Mutating an antibody against a SUKH-3 domain protein

The starting design is an antibody Fv whose VH and VL domains both sit against a SUKH-3 domain-containing protein from Actinomycetes, covering a patch of loops, strands and a stretch of helix. None of the antibodies here has been made or assayed, so every structure and binding effect is a prediction.

Target sequence: MDLDVSSESRAALAAQGWTKDRSVDVSALIGRLEAVGFRVDDWMRGVLGSLVGIRVSPVNEDGVNFQNGDPFVVDPLAIGVRHFSEARELQDRFKVTFCPLGWWLCRSHVYFSTEGPVVASLPGVIWHVGSTLSEAIDMMLLGNRPLVRLLSEDGMESRDF

Starting design: VH: EVHLLESGGNLVQPGGSLRLSCAASGFTISRRTMSWVRQAPGKGLEWVSGVNMPLNRIDYADAVKGRFTITRDNSKNTLYLQMNSLRAEDTAIYYCAKDYDEGSPKSLGSWGQGTLVTVSS VL: DIQMTQSPSSLSASVGDRVTITCQASQDTSGYLAWYQQKPGKAPELRIYDATDLVTGVPSRFSGSGSGTDFTFTISSLQPEDIATYYCQQAKGVPLTFGPGTKVDIK

Here is the predicted structure of the unmutated complex.
Amino acid sequence: MDLDVSSESRAALAAQGWTKDRSVDVSALIGRLEAVGFRVDDWMRGVLGSLVGIRVSPVNEDGVNFQNGDPFVVDPLAIGVRHFSEARELQDRFKVTFCPLGWWLCRSHVYFSTEGPVVASLPGVIWHVGSTLSEAIDMMLLGNRPLVRLLSEDGMESRDF
Amino acid sequence: EVHLLESGGNLVQPGGSLRLSCAASGFTISRRTMSWVRQAPGKGLEWVSGVNMPLNRIDYADAVKGRFTITRDNSKNTLYLQMNSLRAEDTAIYYCAKDYDEGSPKSLGSWGQGTLVTVSS
Amino acid sequence: DIQMTQSPSSLSASVGDRVTITCQASQDTSGYLAWYQQKPGKAPELRIYDATDLVTGVPSRFSGSGSGTDFTFTISSLQPEDIATYYCQQAKGVPLTFGPGTKVDIK
């Protein structure tokens, strides 16, 4: 699967063994996600097959937009199975079918969608990570934009993606 | 190696003020979630306050809102708890805690030894 | 706020016994539950995070299970060094809240 990411992001992924032709067998993983209630379409299956097992440390921990000492880790089972009620709340709130991707900044749980946003969720906080998967990957690897909060416990909610 | 050292616990009168310090080493506090947790003698654990620095978010338990202020000095890698208008029920050992690297930021993976605050006339 | 309860408040068991402690949350925790061990005179120590996952270096006799609002902490074969008070804690929302604790003694 070719990802429309920046050259810097492509290099960071490649340093961890990723190529556009990478295809891991995710049939058992998807079976487990579907058993708890996720709906994984063919595009989502392709994304997981390309990225599962990838771990990328942040390029710059002290970036001007925010500080990040946490890697982006593609491990959908680690977050999806134990935290399905979190995913259900996100789907209800944003009216989007989400698939778990892995974890990122502050151990937030990253969810992606076929035609909607990528979000990162913590208890009480939701970030907009990107409007597309490629934009979100650039954000998570490069910290190239300020963090956008879609929900916080005492902050304003945003309904725009 | 992660290490947290609390200090500043003392005997104070009701209505008094006290500032607790937590000196951190082995990690950078500006990248983590840090918490204060207290334990009254013979009692259970009570979360007091926390800061998630990437979120720029500070939270307080209702019992201490308006009286306690969490702050930090990143150049000294130190967390503080300013406690004002102290009451007898604030008597406790106060622990500083860091999140756990592999879990939710609200799981408390590393703890200091605690510092005792006694509020008594 | 999410209130936490624990059962039992205390127990005594023999070395080698299986020990089970339960914890209930007043609201769904979305799997964000932690277990702490506090030995007398010491700070608490995290043993289980995310309901089921062992902290690195924690002996395999410790385990956690459960989901939603109902959780169990198990010591499969109680050892003398396991004398402590055990607390559950929900890690979903602020304020963070702990169970009242379960004191575990030998014999």

Residues are numbered sequentially along each chain, without an antibody numbering scheme. Antibody residues carry a VH or VL label, and unlabeled ones belong to the target.

On the heavy side, VH P54, VH L55 and VH P105 rest on a hydrophobic surface made of C106, V125, W127 and L122. Salt bridges surround them, linking VH R31 to E61 and D62, VH R32 to D70, VH R57 to E153, and VH E102 to R107. On the light side, VL D28 and VL S30 hydrogen bond to S85, VL Y32 lies among H83, E86, H109 and P123, and VL D50 leans on H83. VL D53 pairs with R82, and VL K92 with E89. This design is the first reference, meaning the best so far, on which each new design is built and against which it is judged.

The first design combines VH E102Y with VL D53L, and predicted affinity decreases sharply. Each mutation removes an acid that pairs with a target arginine, R107 for the heavy chain and R82 for the light. Losing those salt bridges is a plausible cause, but the variant cannot be placed reliably on the target, and neither mutation can be blamed alone.

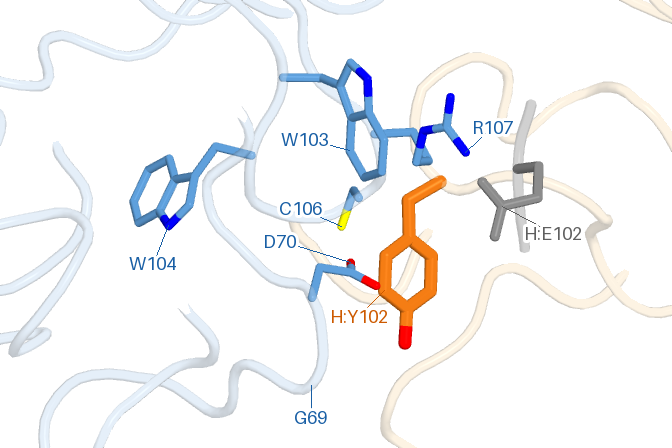
VH E102Y, overlaid on the earlier pose near D70, C106 and R107, with the old side chain in gray, the new one in orange and target residues in blue. The close-ups each come from a single predicted structure, whose polar contacts are dashed; some don't hold up in repeat predictions, and the text doesn't count them.

Pairing VH G103V with VL Y32F is computed to be highly unfavorable. In the reference, the CDR-H3 glycine just grazes R107, while the CDR-L1 tyrosine hydrogen bonds to E86 and H109. Phenylalanine lacks the hydroxyl for those bonds, and valine may crowd the loop, though no trustworthy pose emerges to support either idea.

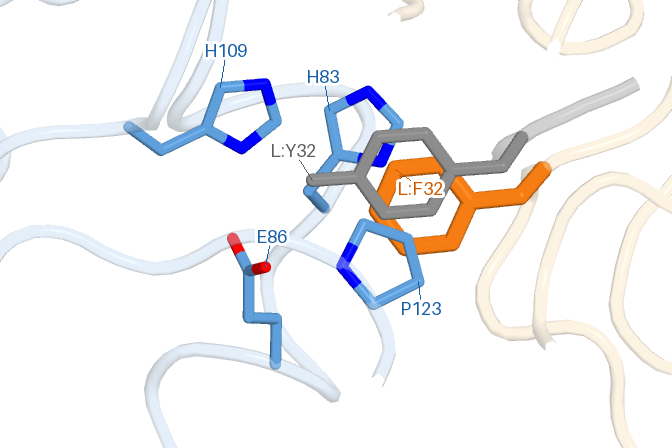
VL Y32F beside H83, E86, H109 and P123.

With VL D50I in CDR-L2, predicted affinity falls steeply. The aspartate lies against H83, and where the isoleucine would sit is uncertain. A branched hydrocarbon may be a poor partner for the polar surface around R82 and H83.

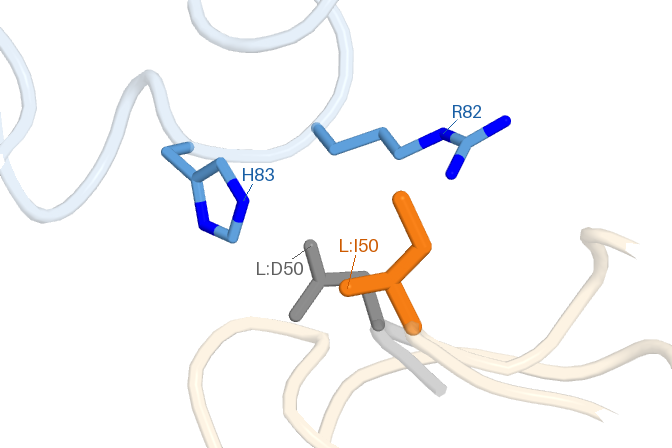
VL D50I next to R82 and H83.

VL S30H, in CDR-L1, brings a large increase in predicted affinity. Histidine keeps the backbone hydrogen bond to H83 and trades serine's hydrogen bond with S85 for packing against S85 and E86, so the ring probably covers the helix better. Elsewhere, VL D28 no longer sits close to the like charge of E89, which may also help, while VH D101 loses a backbone hydrogen bond to R107. This design becomes the reference.

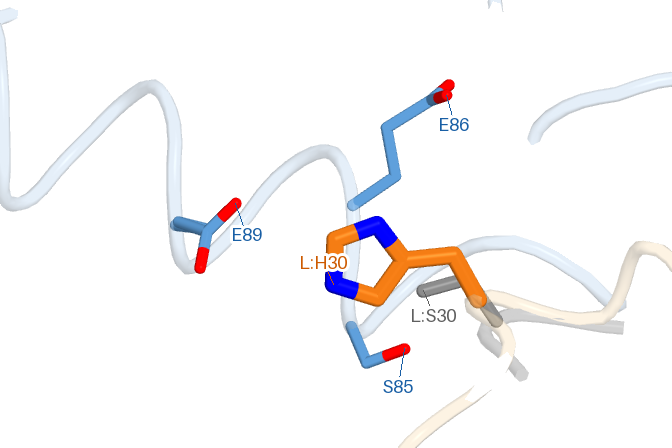
VL S30H alongside S85, E86 and E89.

Next come VH K106R and VL Y49W together, and predicted affinity increases. In CDR-H3, arginine retains lysine's packing on P123 and salt bridge with E153, but drops its hydrogen bond to the P123 backbone. In the framework, tryptophan reaches R107, where tyrosine had no steady contact, and a broad aromatic ring generally suits an arginine. VL D50 also gains a hydrogen bond to H83. The credit cannot be divided, and both mutations pass into the new reference.

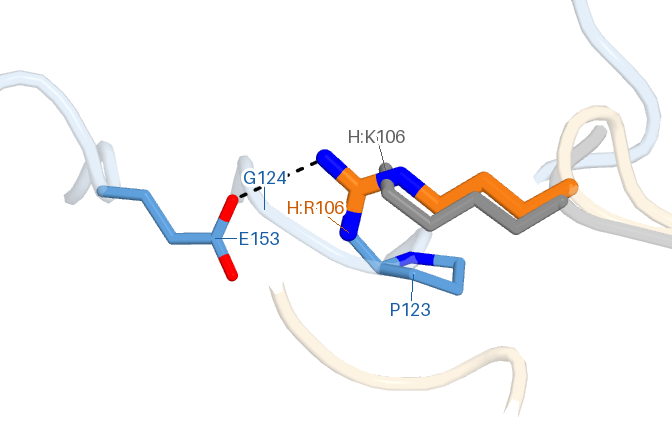
VH K106R with P123, G124 and E153.

VH R106I is computed to be unfavorable. Isoleucine still touches P123 but cannot form the salt bridge with E153. VH R57 loses its own bridge to that glutamate, VL W49 leaves R107, and VL T52 loses a hydrogen bond to R82. A positive charge here seems to help seat the wider interface.

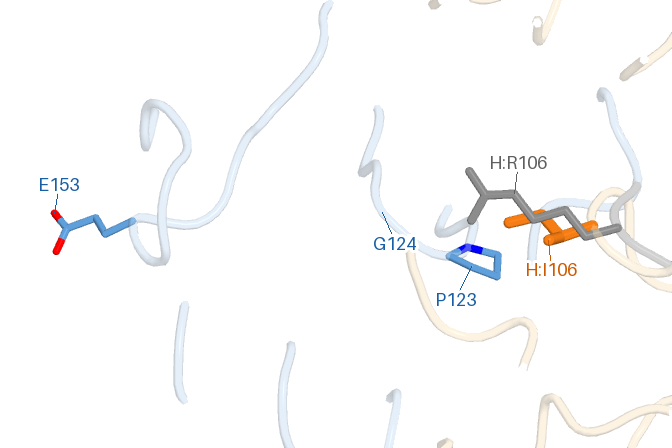
VH R106I with P123, G124 and E153.

Predicted affinity decreases with VL Y32Q. Tyrosine fits against H83, E86, H109 and P123 while hydrogen bonding to E86 and H109, and glutamine keeps only the P123 contact. VL D50 exchanges its packing on H83 for a salt bridge with R82. A flexible polar side chain apparently cannot stand in for the ring.

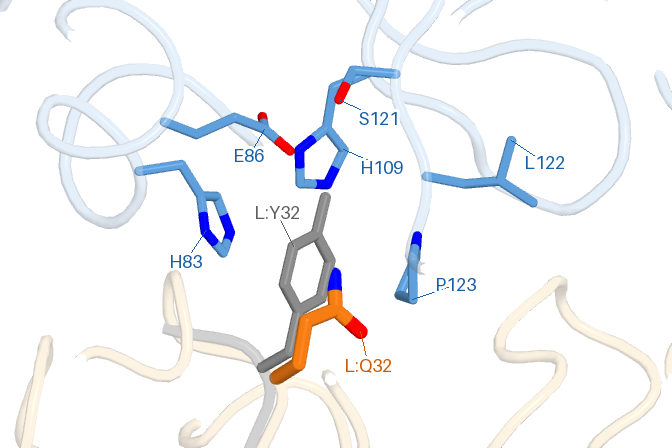
VL Y32Q among H83, E86, H109 and S121 to P123.

The next design carries VL Y32W, which lowers predicted affinity. Tryptophan preserves all of tyrosine's packing partners and adds L122, yet the hydrogen bonds to E86 and H109 disappear. This suggests that extra aromatic surface does not make up for a well-placed hydroxyl.

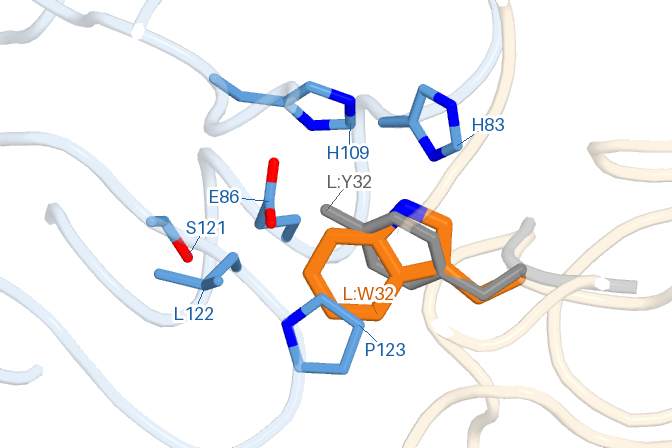
VL Y32W among H83, E86, H109 and S121 to P123.

For VL Y32D, the computed effect is strongly unfavorable. Aspartate gives up the tyrosine's packing and hydrogen bonds and puts a negative charge near E86. The pose shifts, and VL D50 comes away from H83. Repulsion on top of the lost contacts probably explains why this costs more than glutamine or tryptophan.

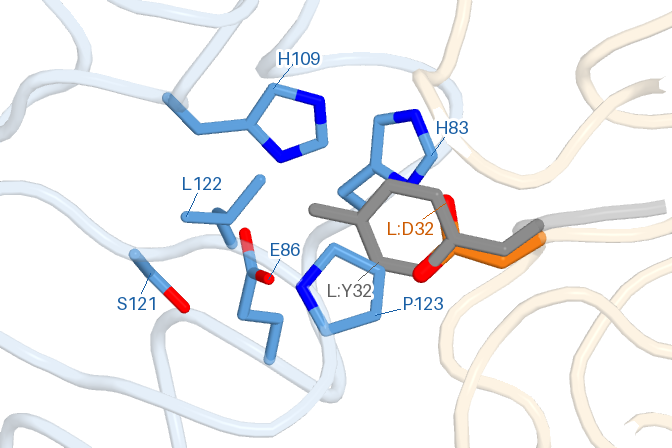
VL Y32D among H83, E86, H109 and S121 to P123.

Back in CDR-H3, VH G103D produces a large drop in predicted affinity. Glycine only brushes R107, whereas aspartate forms a salt bridge with it, so the contacts do not explain the result. Loop strain or the cost of stripping water from the charge might outweigh the new pairing.

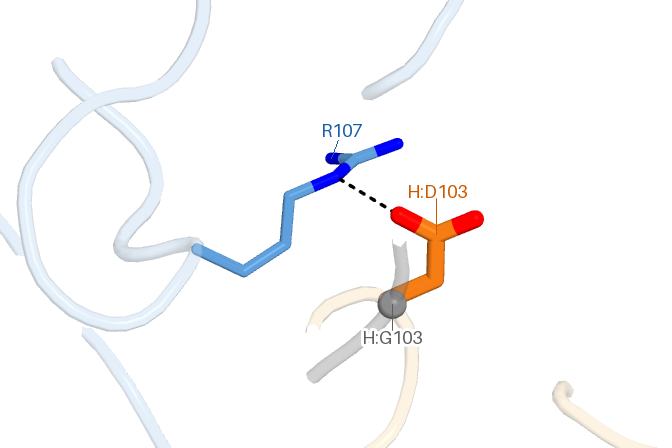
VH G103D near R107.

VL G31H, in CDR-L1, is computed to be unfavorable. Where glycine skims R82 and H83, histidine lies against both and hydrogen bonds to the R82 backbone. Its neighbors rearrange, however. VL H30 gains a hydrogen bond to S85 but loses its backbone bond to H83 and its packing on E89, and VL D28 loses its bond to S85. Farther off, VL V94 gains contact with E153. The disturbance to the loop may cost more than the new contacts return.

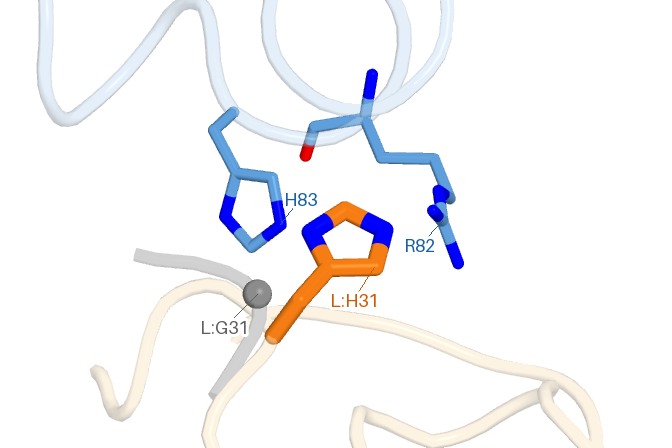
VL G31H next to R82 and H83.

When VL Y32L is combined with VL K92L, predicted affinity decreases greatly. Leucine cannot supply the tyrosine's ring or hydrogen bonds, while the CDR-L3 lysine makes only glancing contact with P123 and E153 in the current reference. The earlier single mutations make the tyrosine the likelier cause, but the lysine's share is unknown and the variant has no dependable pose.

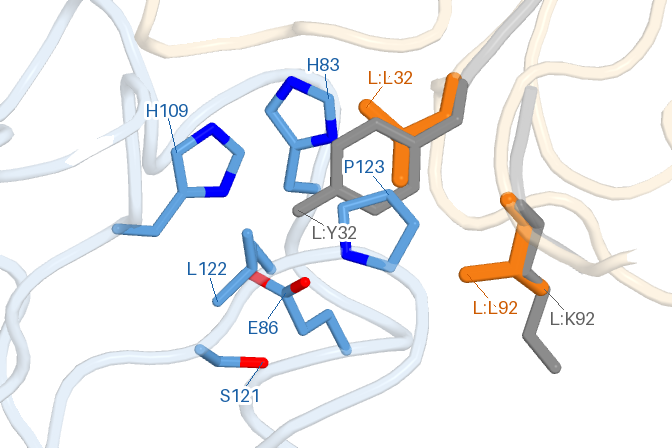
VL Y32L and VL K92L, overlaid on the earlier pose with H83, E86, H109 and S121 to P123.

VL T52A, in CDR-L2, increases predicted affinity. Threonine's hydrogen bond to R82 gives way to simple packing by alanine, while VL H30 loses contact with E89 and VL D50 loses its hydrogen bond to H83. These changes offer no clear reason for the gain, though a smaller side chain may let R82 settle more comfortably. This design becomes the reference.

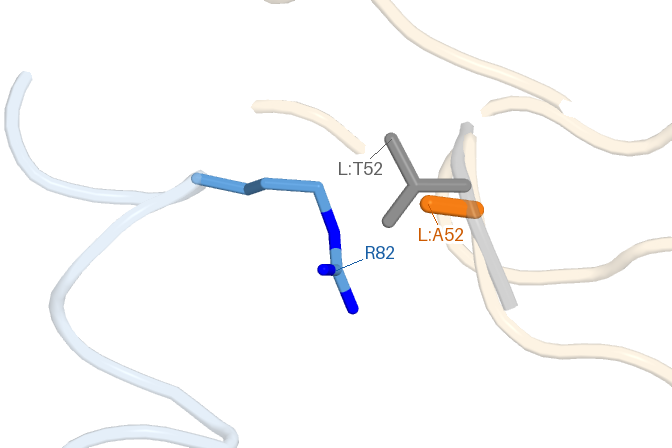
VL T52A beside R82.

With VH G103A, predicted affinity is essentially unchanged. Alanine, like glycine, hardly reaches C106 and R107, although VH S104 picks up contact with P123. A methyl group seems to be tolerated without adding anything, and the reference keeps its glycine.

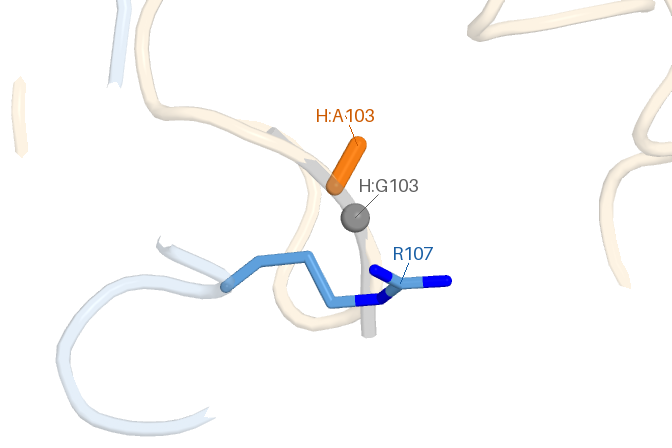
VH G103A near R107.

The best design overall therefore carries VH K106R, VL S30H, VL Y49W and VL T52A. Its predicted affinity is far higher than that of the starting design, and its interface is modelled with confidence.

Final design: VH: EVHLLESGGNLVQPGGSLRLSCAASGFTISRRTMSWVRQAPGKGLEWVSGVNMPLNRIDYADAVKGRFTITRDNSKNTLYLQMNSLRAEDTAIYYCAKDYDEGSPRSLGSWGQGTLVTVSS VL: DIQMTQSPSSLSASVGDRVTITCQASQDTHGYLAWYQQKPGKAPELRIWDAADLVTGVPSRFSGSGSGTDFTFTISSLQPEDIATYYCQQAKGVPLTFGPGTKVDIK

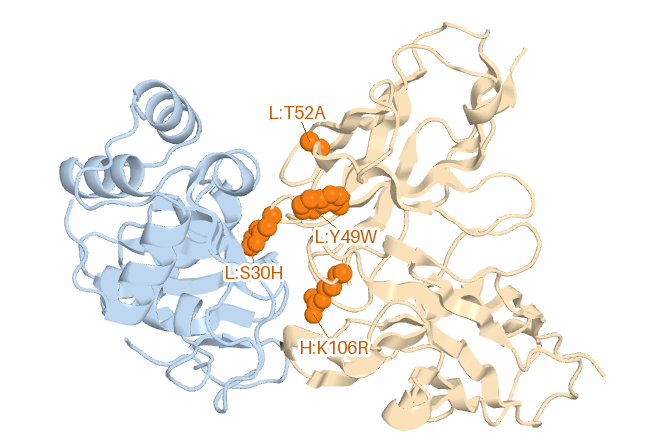
The final complex, with the target in pale blue, the antibody in pale orange and the side chains that differ from the start as orange spheres.

For this target, the predictions favor a tyrosine at VL 32, where it both fills the site among H83, E86, H109 and P123 and hydrogen bonds within it. They favor a histidine ring at VL 30 against the helix, glycine at VL 31, and a small alanine at VL 52 against R82. The best design flanks that alanine with aspartates at VL 50 and VL 53, although only the former was mutated alone.

In VH, the predictions favor a positive side chain at 106, facing E153. Arginine there does best in combination with a tryptophan at VL 49 lying against R107, a residue that also takes a backbone hydrogen bond from VH E102. VH 103 appears to need a small, neutral residue. VH P54, VH L55 and VH P105 cover the hydrophobic surface, while VH R31 and VH R57 meet acidic loops, though none of these was varied.

The modelled results argue against acids at VL 32 and VH 103, a branched hydrophobe at VL 50, added bulk at VL 31, and removing the acids at VH 102 and VL 53 together. They also caution against counting on a new contact by itself, since an added salt bridge or a larger ring can still come with lower predicted affinity.